Engineer: The target is a SnoaL-like domain-containing protein from Allokutzneria: MAAEKKNFTVEVWADFWKDPLAATGGETVLADDIVGHWPGDPEPVRGLRDYTARIQRLLTEMPTLRLELLSHATSGDAVFLHYVARGTGVDGPFETQGMDRLTLRDGLVVENLIRYDEAVFTRALGRS

The starting antibody Fv, numbered sequentially along each chain, is: VH: QVQLQQSRAELARPGASVKMSCKASGYSFTGSIMQWVKQRPGQALEWIGYILPENGLIKNNQKFKDKATLTADKSSSTAYMQLSSLTSDDSAVYYCARQHGRSIYWGQGTTLTVSS VL: DIVLTQSPAILSVTPGDSVSLSCRASQSVRELLHWYQQRSHESPRLLITYANERASGIPSRFSGNGSGTDFTLNINSVETEDFGMYFCQQFDLNQHTFGGGTKLEIK

Computed backbone of the complex, before any changes:
């Protein structure tokens, strides 16, 4: 299963998030030692196995979730991605904006700092 | 309250087809997957597949790819499963189950009896 | 395909006993594993999500642990309503698989 690693590009990120439940191969741009920082999580998620499981849990809980890239910028090894998240929650459609700051090492993502309005997702999932 | 109401028990002849329904209420039908599961008497649960009603995406257990056809009707919030070319091995209780968020809700089951 | 093997097939206990039920996957499913209870003539009931997270409304006597290939459901101080079938389910990738089940019965 471990596919050959490929260098991260913004296009790869955008293509994955257009239809992530149908997508394949998203792990190929992620380093095996990736660290993810989700809002509301008490500890970061460490390692490719747990990182991808965290995303699979998100997509299992919100299978309609899509992210549309609005803008991006690069500063050194960091890539900043500004997006709008859309999906259908328990009370109907929702939309919110978020940002990922990715850190690259040798073309692979080694860190993702994720920031979005956690309350919107909490309400969409029915976790008041 | 989330509820899944499944259609009534079916009696069918070998070679026929049946179409079962699973009507969802209590939250958005299009925002979550609807799974289908088979359970023969005294046996384990067997995953058939799921549909995402929002866009019609289907994932199947390969065993059931030619046996079960999954559809959804957004206007009635109802998912359907059609079983074709029935044999006695298809006699079972069939459940729908709805995964949304961290919750999984199960219908009451539809019993299918295939007899000659 | 991923196979889940549950053991033991039957576990006979007295109310008040503590028990552990095993689910072993033929390959890693990470933490993507659920546990269900099914009482006679009822639909399955979700107990544990993602290997170790209790579902809403599930009593604290139920707990889960494990990751990768080896998973355990623990029931501390079994109560009379706990008798029935227990199933594990994996949902890694685009396929789901159920285990063969463990029947928890009164001794």
């Amino acid at each position: 299963m471990a596919a050959e690693k490929k260098n991260f590009t913004v296009e790869v990120w955008a293509d994955f998030w257009k239809d992530p439940l149908a997508a394949t191969g998203g792990e190929t741009v992620l380093a095996d030692d990736i660290v993810g920082h989700w809002p509301g999580d008490p500890e970061p998620v460490r390692g490719l196995r747990d990182y991808t499981a965290r995303i699979q849990r998100l997509l299992t809980e919100m299978p309609t979730l899509r992210l549309e890239l609005l803008s991006h910028a690069t500063s050194g090894d960091a890539v900043f991605l500004h997006y709008v998240a859309r999906g259908t929650g328990v009370d109907g459609p929702f939309e919110t904006q978020g940002m990922d700051r990715l850190t690259l090492r040798d073309g692979l993502v080694v860190e993702n700092l994720i920031r979005y309005d956690e309350a919107v997702f909490t309400r969409a999932l029915g976790r008041s | 309250q989330v509820q899944l109401q499944q259609s009534r028990a079916e009696l069918a002849r070998p070679g026929a087809s049946v179409k079962m329904s699973c009507k969802a209420s209590g939250y958005s039908f299009t925002g979550s997957i609807m799974q289908w599961v088979k359970q023969r008497p005294g046996q384990a649960l067997e995953w058939i597949g799921y549909i995402l009603p929002e866009n019609g995406l289907i994932k199947n257990n390969q065993k059931f790819k030619d046996k079960a056809t999954l559809t959804a009707d957004k206007s009635s919030s109802t998912a359907y499963m059609q079983l074709s070319s029935l044999t006695s091995d298809d006699s079972a209780v069939y459940y729908c189950a709805r995964q949304h968020g961290r919750s999984i809700y199960w219908g009451q089951g539809t019993t299918l009896t295939v007899s000659s | 395909d991923i196979v889940l093997t549950q053991s033991p097939a039957i576990l006979s206990v007295t109310p008040g006993d503590s028990v552990s039920l095993s689910c072993r996957a033929s390959q890693s499913v990470r933490e993507l594993l659920h546990w269900y209870q099914q009482r006679s003539h009822e639909s399955p009931r979700l107990l544990i999500t993602y290997a170790n997270e209790r579902a809403s409304g599930i009593p604290s006597r139920f707990s889960g642990n494990g990751s990768g290939t080896d998973f355990t459901l623990n029931i501390n101080s079994v109560e009379t309503e706990d008798f029935g079938m227990y199933f594990c389910q994996q949902f890694d990738l685009n396929q789901h698989t159920f285990g063969g089940g463990t029947k928890l019965e009164i001794k």

Analyst: All structures and effects here come from computation, not experiment.

Engineer: Is binding predicted to be tighter or looser after VH I33L?

Analyst: Tighter, so the edit is carried forward. In CDR-H1, both isoleucine and leucine rest against the target's Pro63. Leucine branches farther from the backbone and may fit the proline ring better, though the unchanged contact doesn't explain the gain.

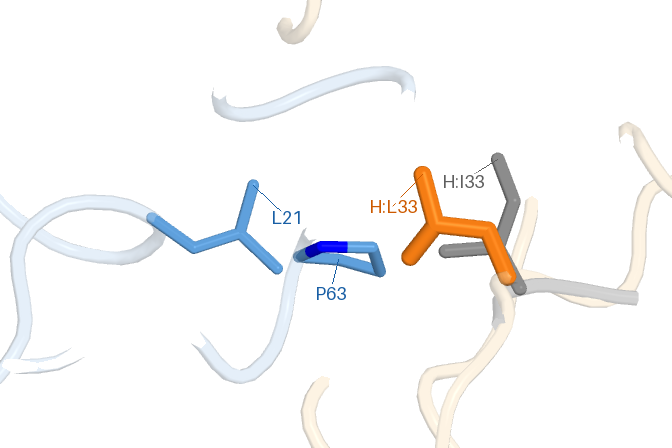
VH I33L beside target Leu21 and Pro63, with the old side chain gray, the new one orange and target residues blue. Dashes in these pictures mark polar contacts in a single prediction; the discussion ignores those that don't recur across predictions.

Engineer: Give a predicted verdict on VL L32V: tighter, looser, or same binding?

Analyst: About the same, so Leu32 stays. The shorter valine in CDR-L1 no longer reaches target Gln56. Elsewhere, VL Arg30 gains a salt bridge to target Asp50 while VL Glu53 loses one to Arg57, and these changes may offset each other.

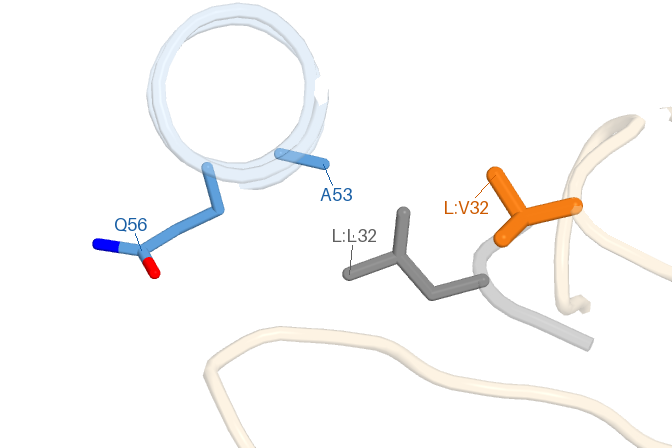
VL L32V with target Ala53 and Gln56.

Engineer: Does VH L52Y with VL R30Y and L93E leave the target bound more firmly in the model?

Analyst: No, far less firmly, and the pose shifts. VH Tyr52 keeps leucine's partners, but VL Tyr30 gives up arginine's hydrogen bonds to target Arg49, Thr52 and Gln56, lying against Val45 and Asp50 instead. VL Glu93 loses leucine's contacts with target Leu21 and Leu59. A charge probably suits that greasy patch poorly, but no single edit can be blamed.

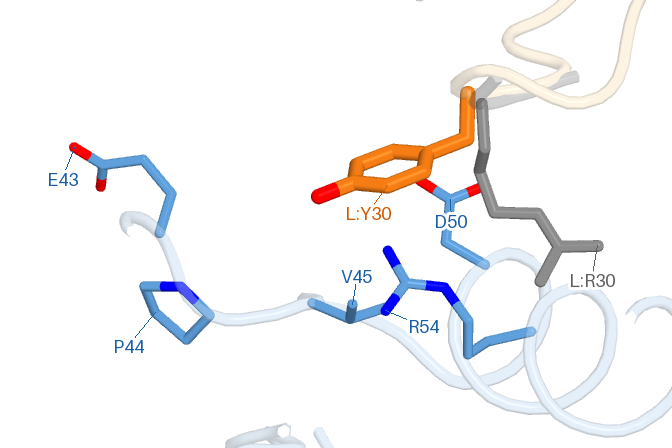
VL R30Y with target Val45, Asp50 and Arg54, the old binder laid onto the new pose.

Engineer: Would you expect VH S32I and G101H with VL D92S to help engage the target?

Analyst: No, they should hinder engagement considerably. VH position 32 only grazes target Pro63 either way. In CDR-H3, His101 adds contacts with target Leu125 and Arg127, while VL Ser92 loses aspartate's hydrogen bond to Gln56. That loss, or giving up glycine's flexibility, may outweigh the additions.

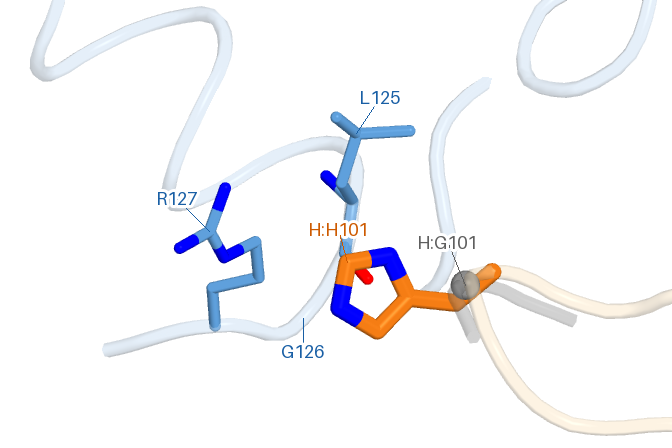
VH G101H with target Leu125, Gly126 and Arg127.

Engineer: Rank VL R30S against the running best: which is predicted to bind more strongly?

Analyst: The variant, by a wide margin, and it becomes the running best. Arginine reached along a target helix, hydrogen bonding to Thr52, Gln56 and the backbone of Arg49. Serine trades that for a hydrogen bond to Asp50, and VL Leu32 now meets target Arg57. A small, neutral side chain plausibly relieves crowding and repulsion near these target arginines.

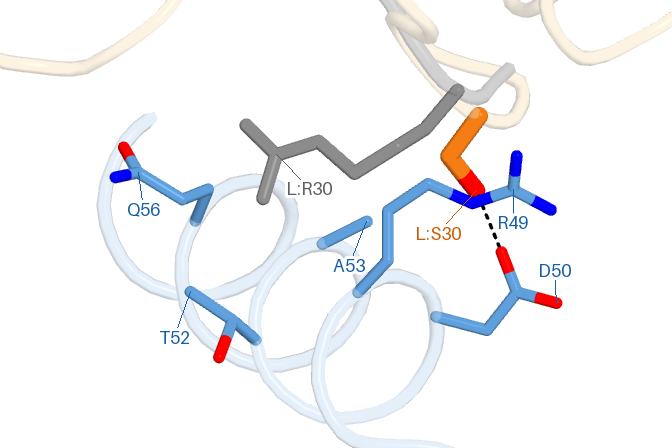
VL R30S with target Arg49, Asp50, Thr52, Ala53 and Gln56.

Engineer: Would swapping in the VL N94Q variant improve our hit in the model?

Analyst: No, it's a lateral change, so Asn94 stays. This CDR-L3 asparagine skims target Ala23 and Thr24, and the longer amide skims only Ala23. VH Lys59 loses a hydrogen bond to the target's Leu21 backbone, at no evident cost.

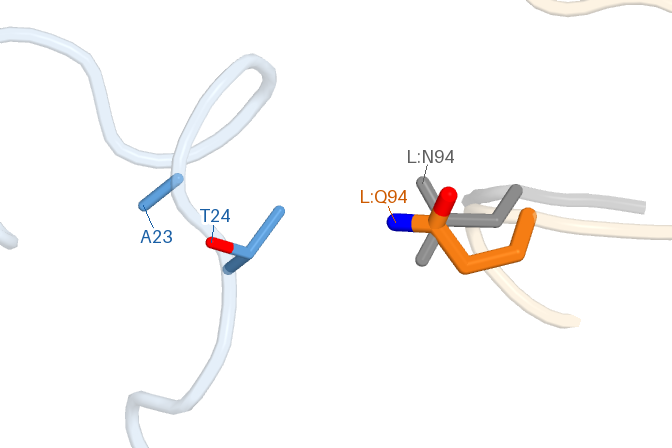
VL N94Q with target Ala23 and Thr24.

Engineer: Tighter or looser predicted binding after VL S28D?

Analyst: Neither, really, and serine stays. Aspartate keeps the contact with target Arg49 and adds a salt bridge. Such a pair may only just repay the cost of shedding water.

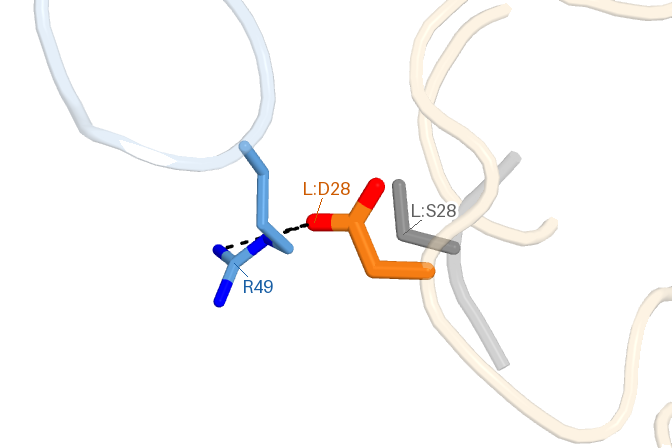
VL S28D with target Arg49.

Engineer: What is the computed verdict on VH S28I, L57Y and H100G together?

Analyst: Tighter, and all three are carried forward. Serine hardly reached target Thr88, whereas Ile28 sits against Thr88 and Asp91. Tyr57 in CDR-H2 covers target Leu21 and Ala22, as leucine did, and Gly100 gives up histidine's contact with Val90. Broader packing or a freer CDR-H3 could help, but the credit belongs to the set.

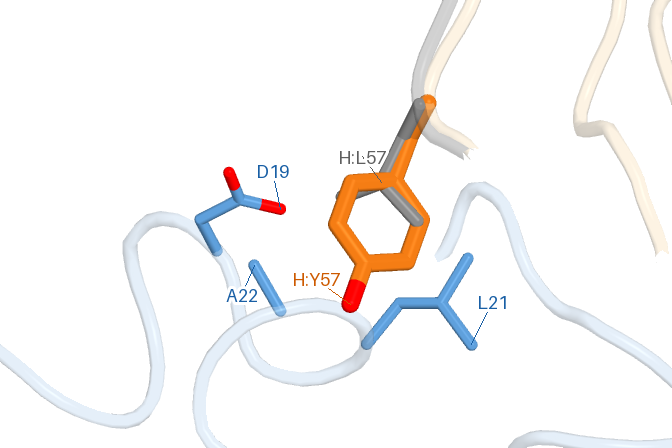
VH L57Y with target Asp19, Leu21 and Ala22.

Engineer: I'm curious whether VH G31A and S32A with VL N94Q give a firmer predicted hold.

Analyst: No, about as firm, so none is kept. VH Ala31 makes fuller contact with target Thr88 than glycine did, and Ala32, like serine, only brushes Pro63. VL Asn94 now hydrogen bonds to target Thr24; glutamine does too, also reaching its backbone and Gly25. The extra contacts bring no net benefit.

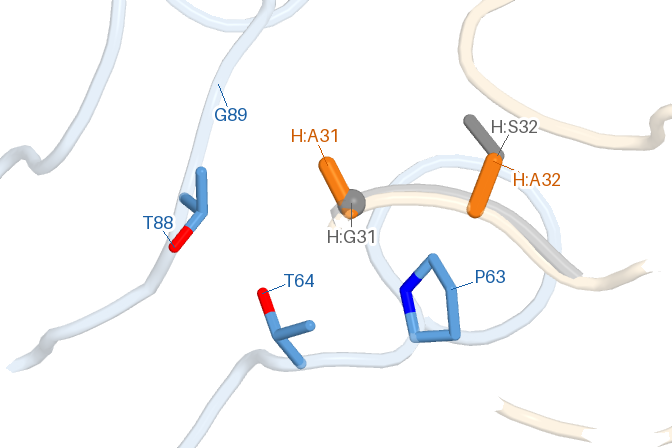
VH G31A and S32A with target Pro63, Thr64, Thr88 and Gly89.

Engineer: Would you expect VL Q27L to help engagement?

Analyst: No, predicted engagement seems unaffected, and glutamine stays. It only grazes target Met1 and Arg49, and leucine grazes just Met1. There is probably too little surface within reach for a hydrophobic side chain to bury.

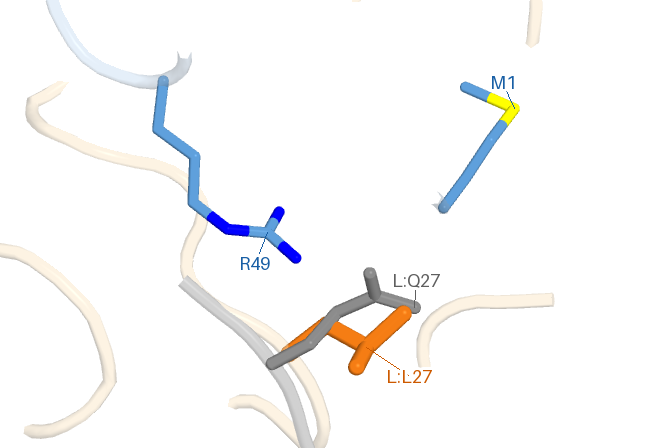
VL Q27L with target Met1 and Arg49.

Engineer: Which ranks as the stronger predicted binder, the running best or VH I28F and Y50E with VL L32F?

Analyst: The running best. The phenylalanines extend their contacts, VH Phe28 to target Gly92 and VL Phe32 to Arg57. However, VH Glu50 loses tyrosine's contact with target Leu21, VL Leu93 leaves that residue too, and VL Ser30 loses its bond to Asp50. Crowding by the rings or the new charge could be responsible.

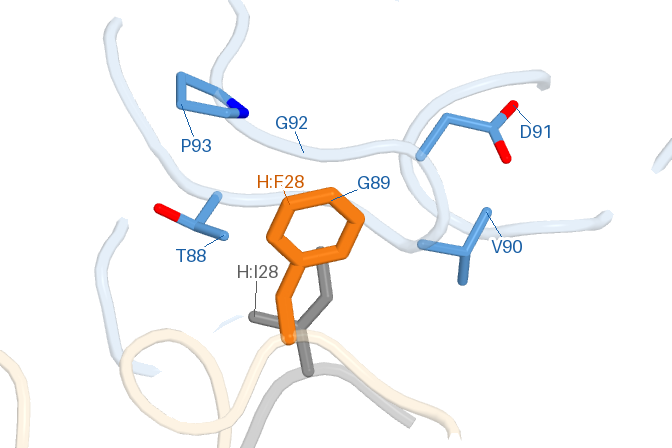
VH I28F with target Thr88, Asp91 and Gly92.

Engineer: Would VH Y57F and R102D with VL L32I be a predicted improvement?

Analyst: No, a sideways move, and the running best stands. VH Phe57 still covers target Leu21 and Ala22, suggesting the hydroxyl is dispensable. VH Asp102 removes a positive charge near target Arg57 and Arg127 but sits at the edge of Glu61, another acid. VL Ile32 loses target Gln56, and VL Tyr50 loses its hydrogen bond to Glu61, perhaps cancelling any relief.

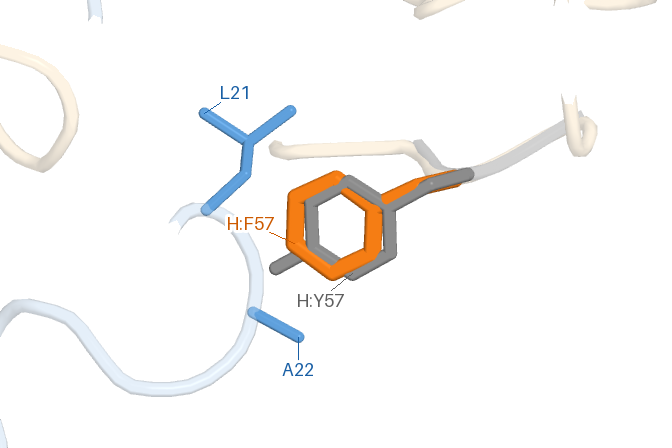
VH Y57F with target Leu21 and Ala22.

Engineer: Is modelled binding tighter or looser after VH Y50M?

Analyst: Neither, so tyrosine stays. Methionine loses the contact with target Leu21, while VH Tyr57 gains a hydrogen bond to that residue's backbone. The ring seems replaceable, so its removal alone probably doesn't explain the setback in the variant containing Y50E.

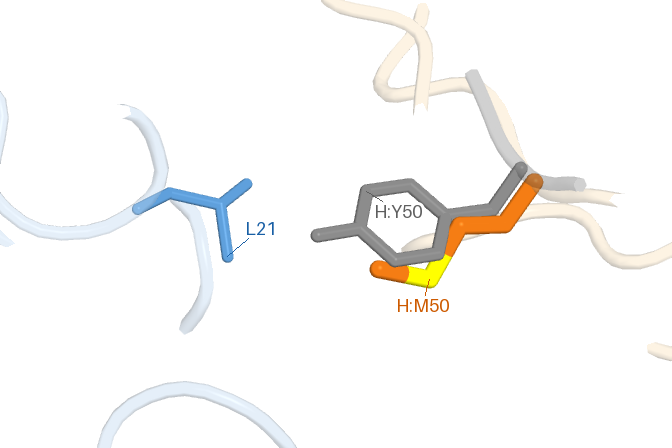
VH Y50M with target Leu21.

Engineer: And the predicted verdict on VH I28K?

Analyst: About the same, so isoleucine stays. Lysine keeps the contact with target Thr88 but loses Asp91, forming no salt bridge. This position apparently doesn't require a hydrophobic side chain.

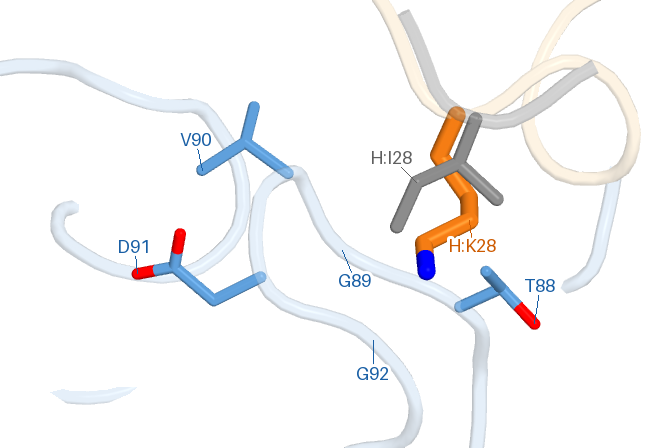
VH I28K with target Thr88, Val90 and Asp91.

Engineer: Which design is best overall?

Analyst: The one carrying VH S28I, I33L, L57Y and H100G with VL R30S. It is predicted to bind far better than the start, with a confidently modelled interface: VH: QVQLQQSRAELARPGASVKMSCKASGYIFTGSLMQWVKQRPGQALEWIGYILPENGYIKNNQKFKDKATLTADKSSSTAYMQLSSLTSDDSAVYYCARQGGRSIYWGQGTTLTVSS VL: DIVLTQSPAILSVTPGDSVSLSCRASQSVSELLHWYQQRSHESPRLLITYANERASGIPSRFSGNGSGTDFTLNINSVETEDFGMYFCQQFDLNQHTFGGGTKLEIK

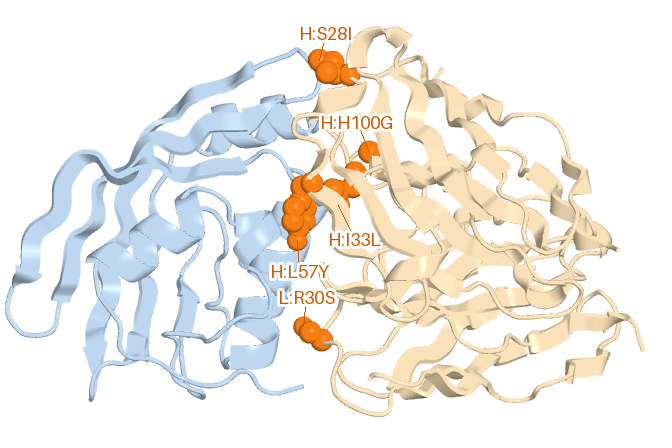
The final complex, target pale blue and binder pale orange, with side chains that differ from the start as orange spheres.

Engineer: What does this target want from a binder?

Analyst: The predictions most clearly favor a small, polar serine at VL 30 beside target Asp50, and leucine at VH 33 against Pro63. The best design also covers target Leu21 with hydrophobic VH Leu52, VH Tyr57 and VL Leu93. Its acids meet target arginines: VL Glu31 and Glu53 pair with Arg57, and VH Glu54 with Arg66, although those positions go unvaried. VH 28 and VL 27, 28 and 94 look tolerant.

The predictions argue against bulk at VL 30. More tentatively, since these edits come in groups, they disfavor acids at VL 93 and VH 50 near Leu21, and replacing VH Gly101 or VL Asp92. Extra contacts alone are no reliable guide to better predicted binding.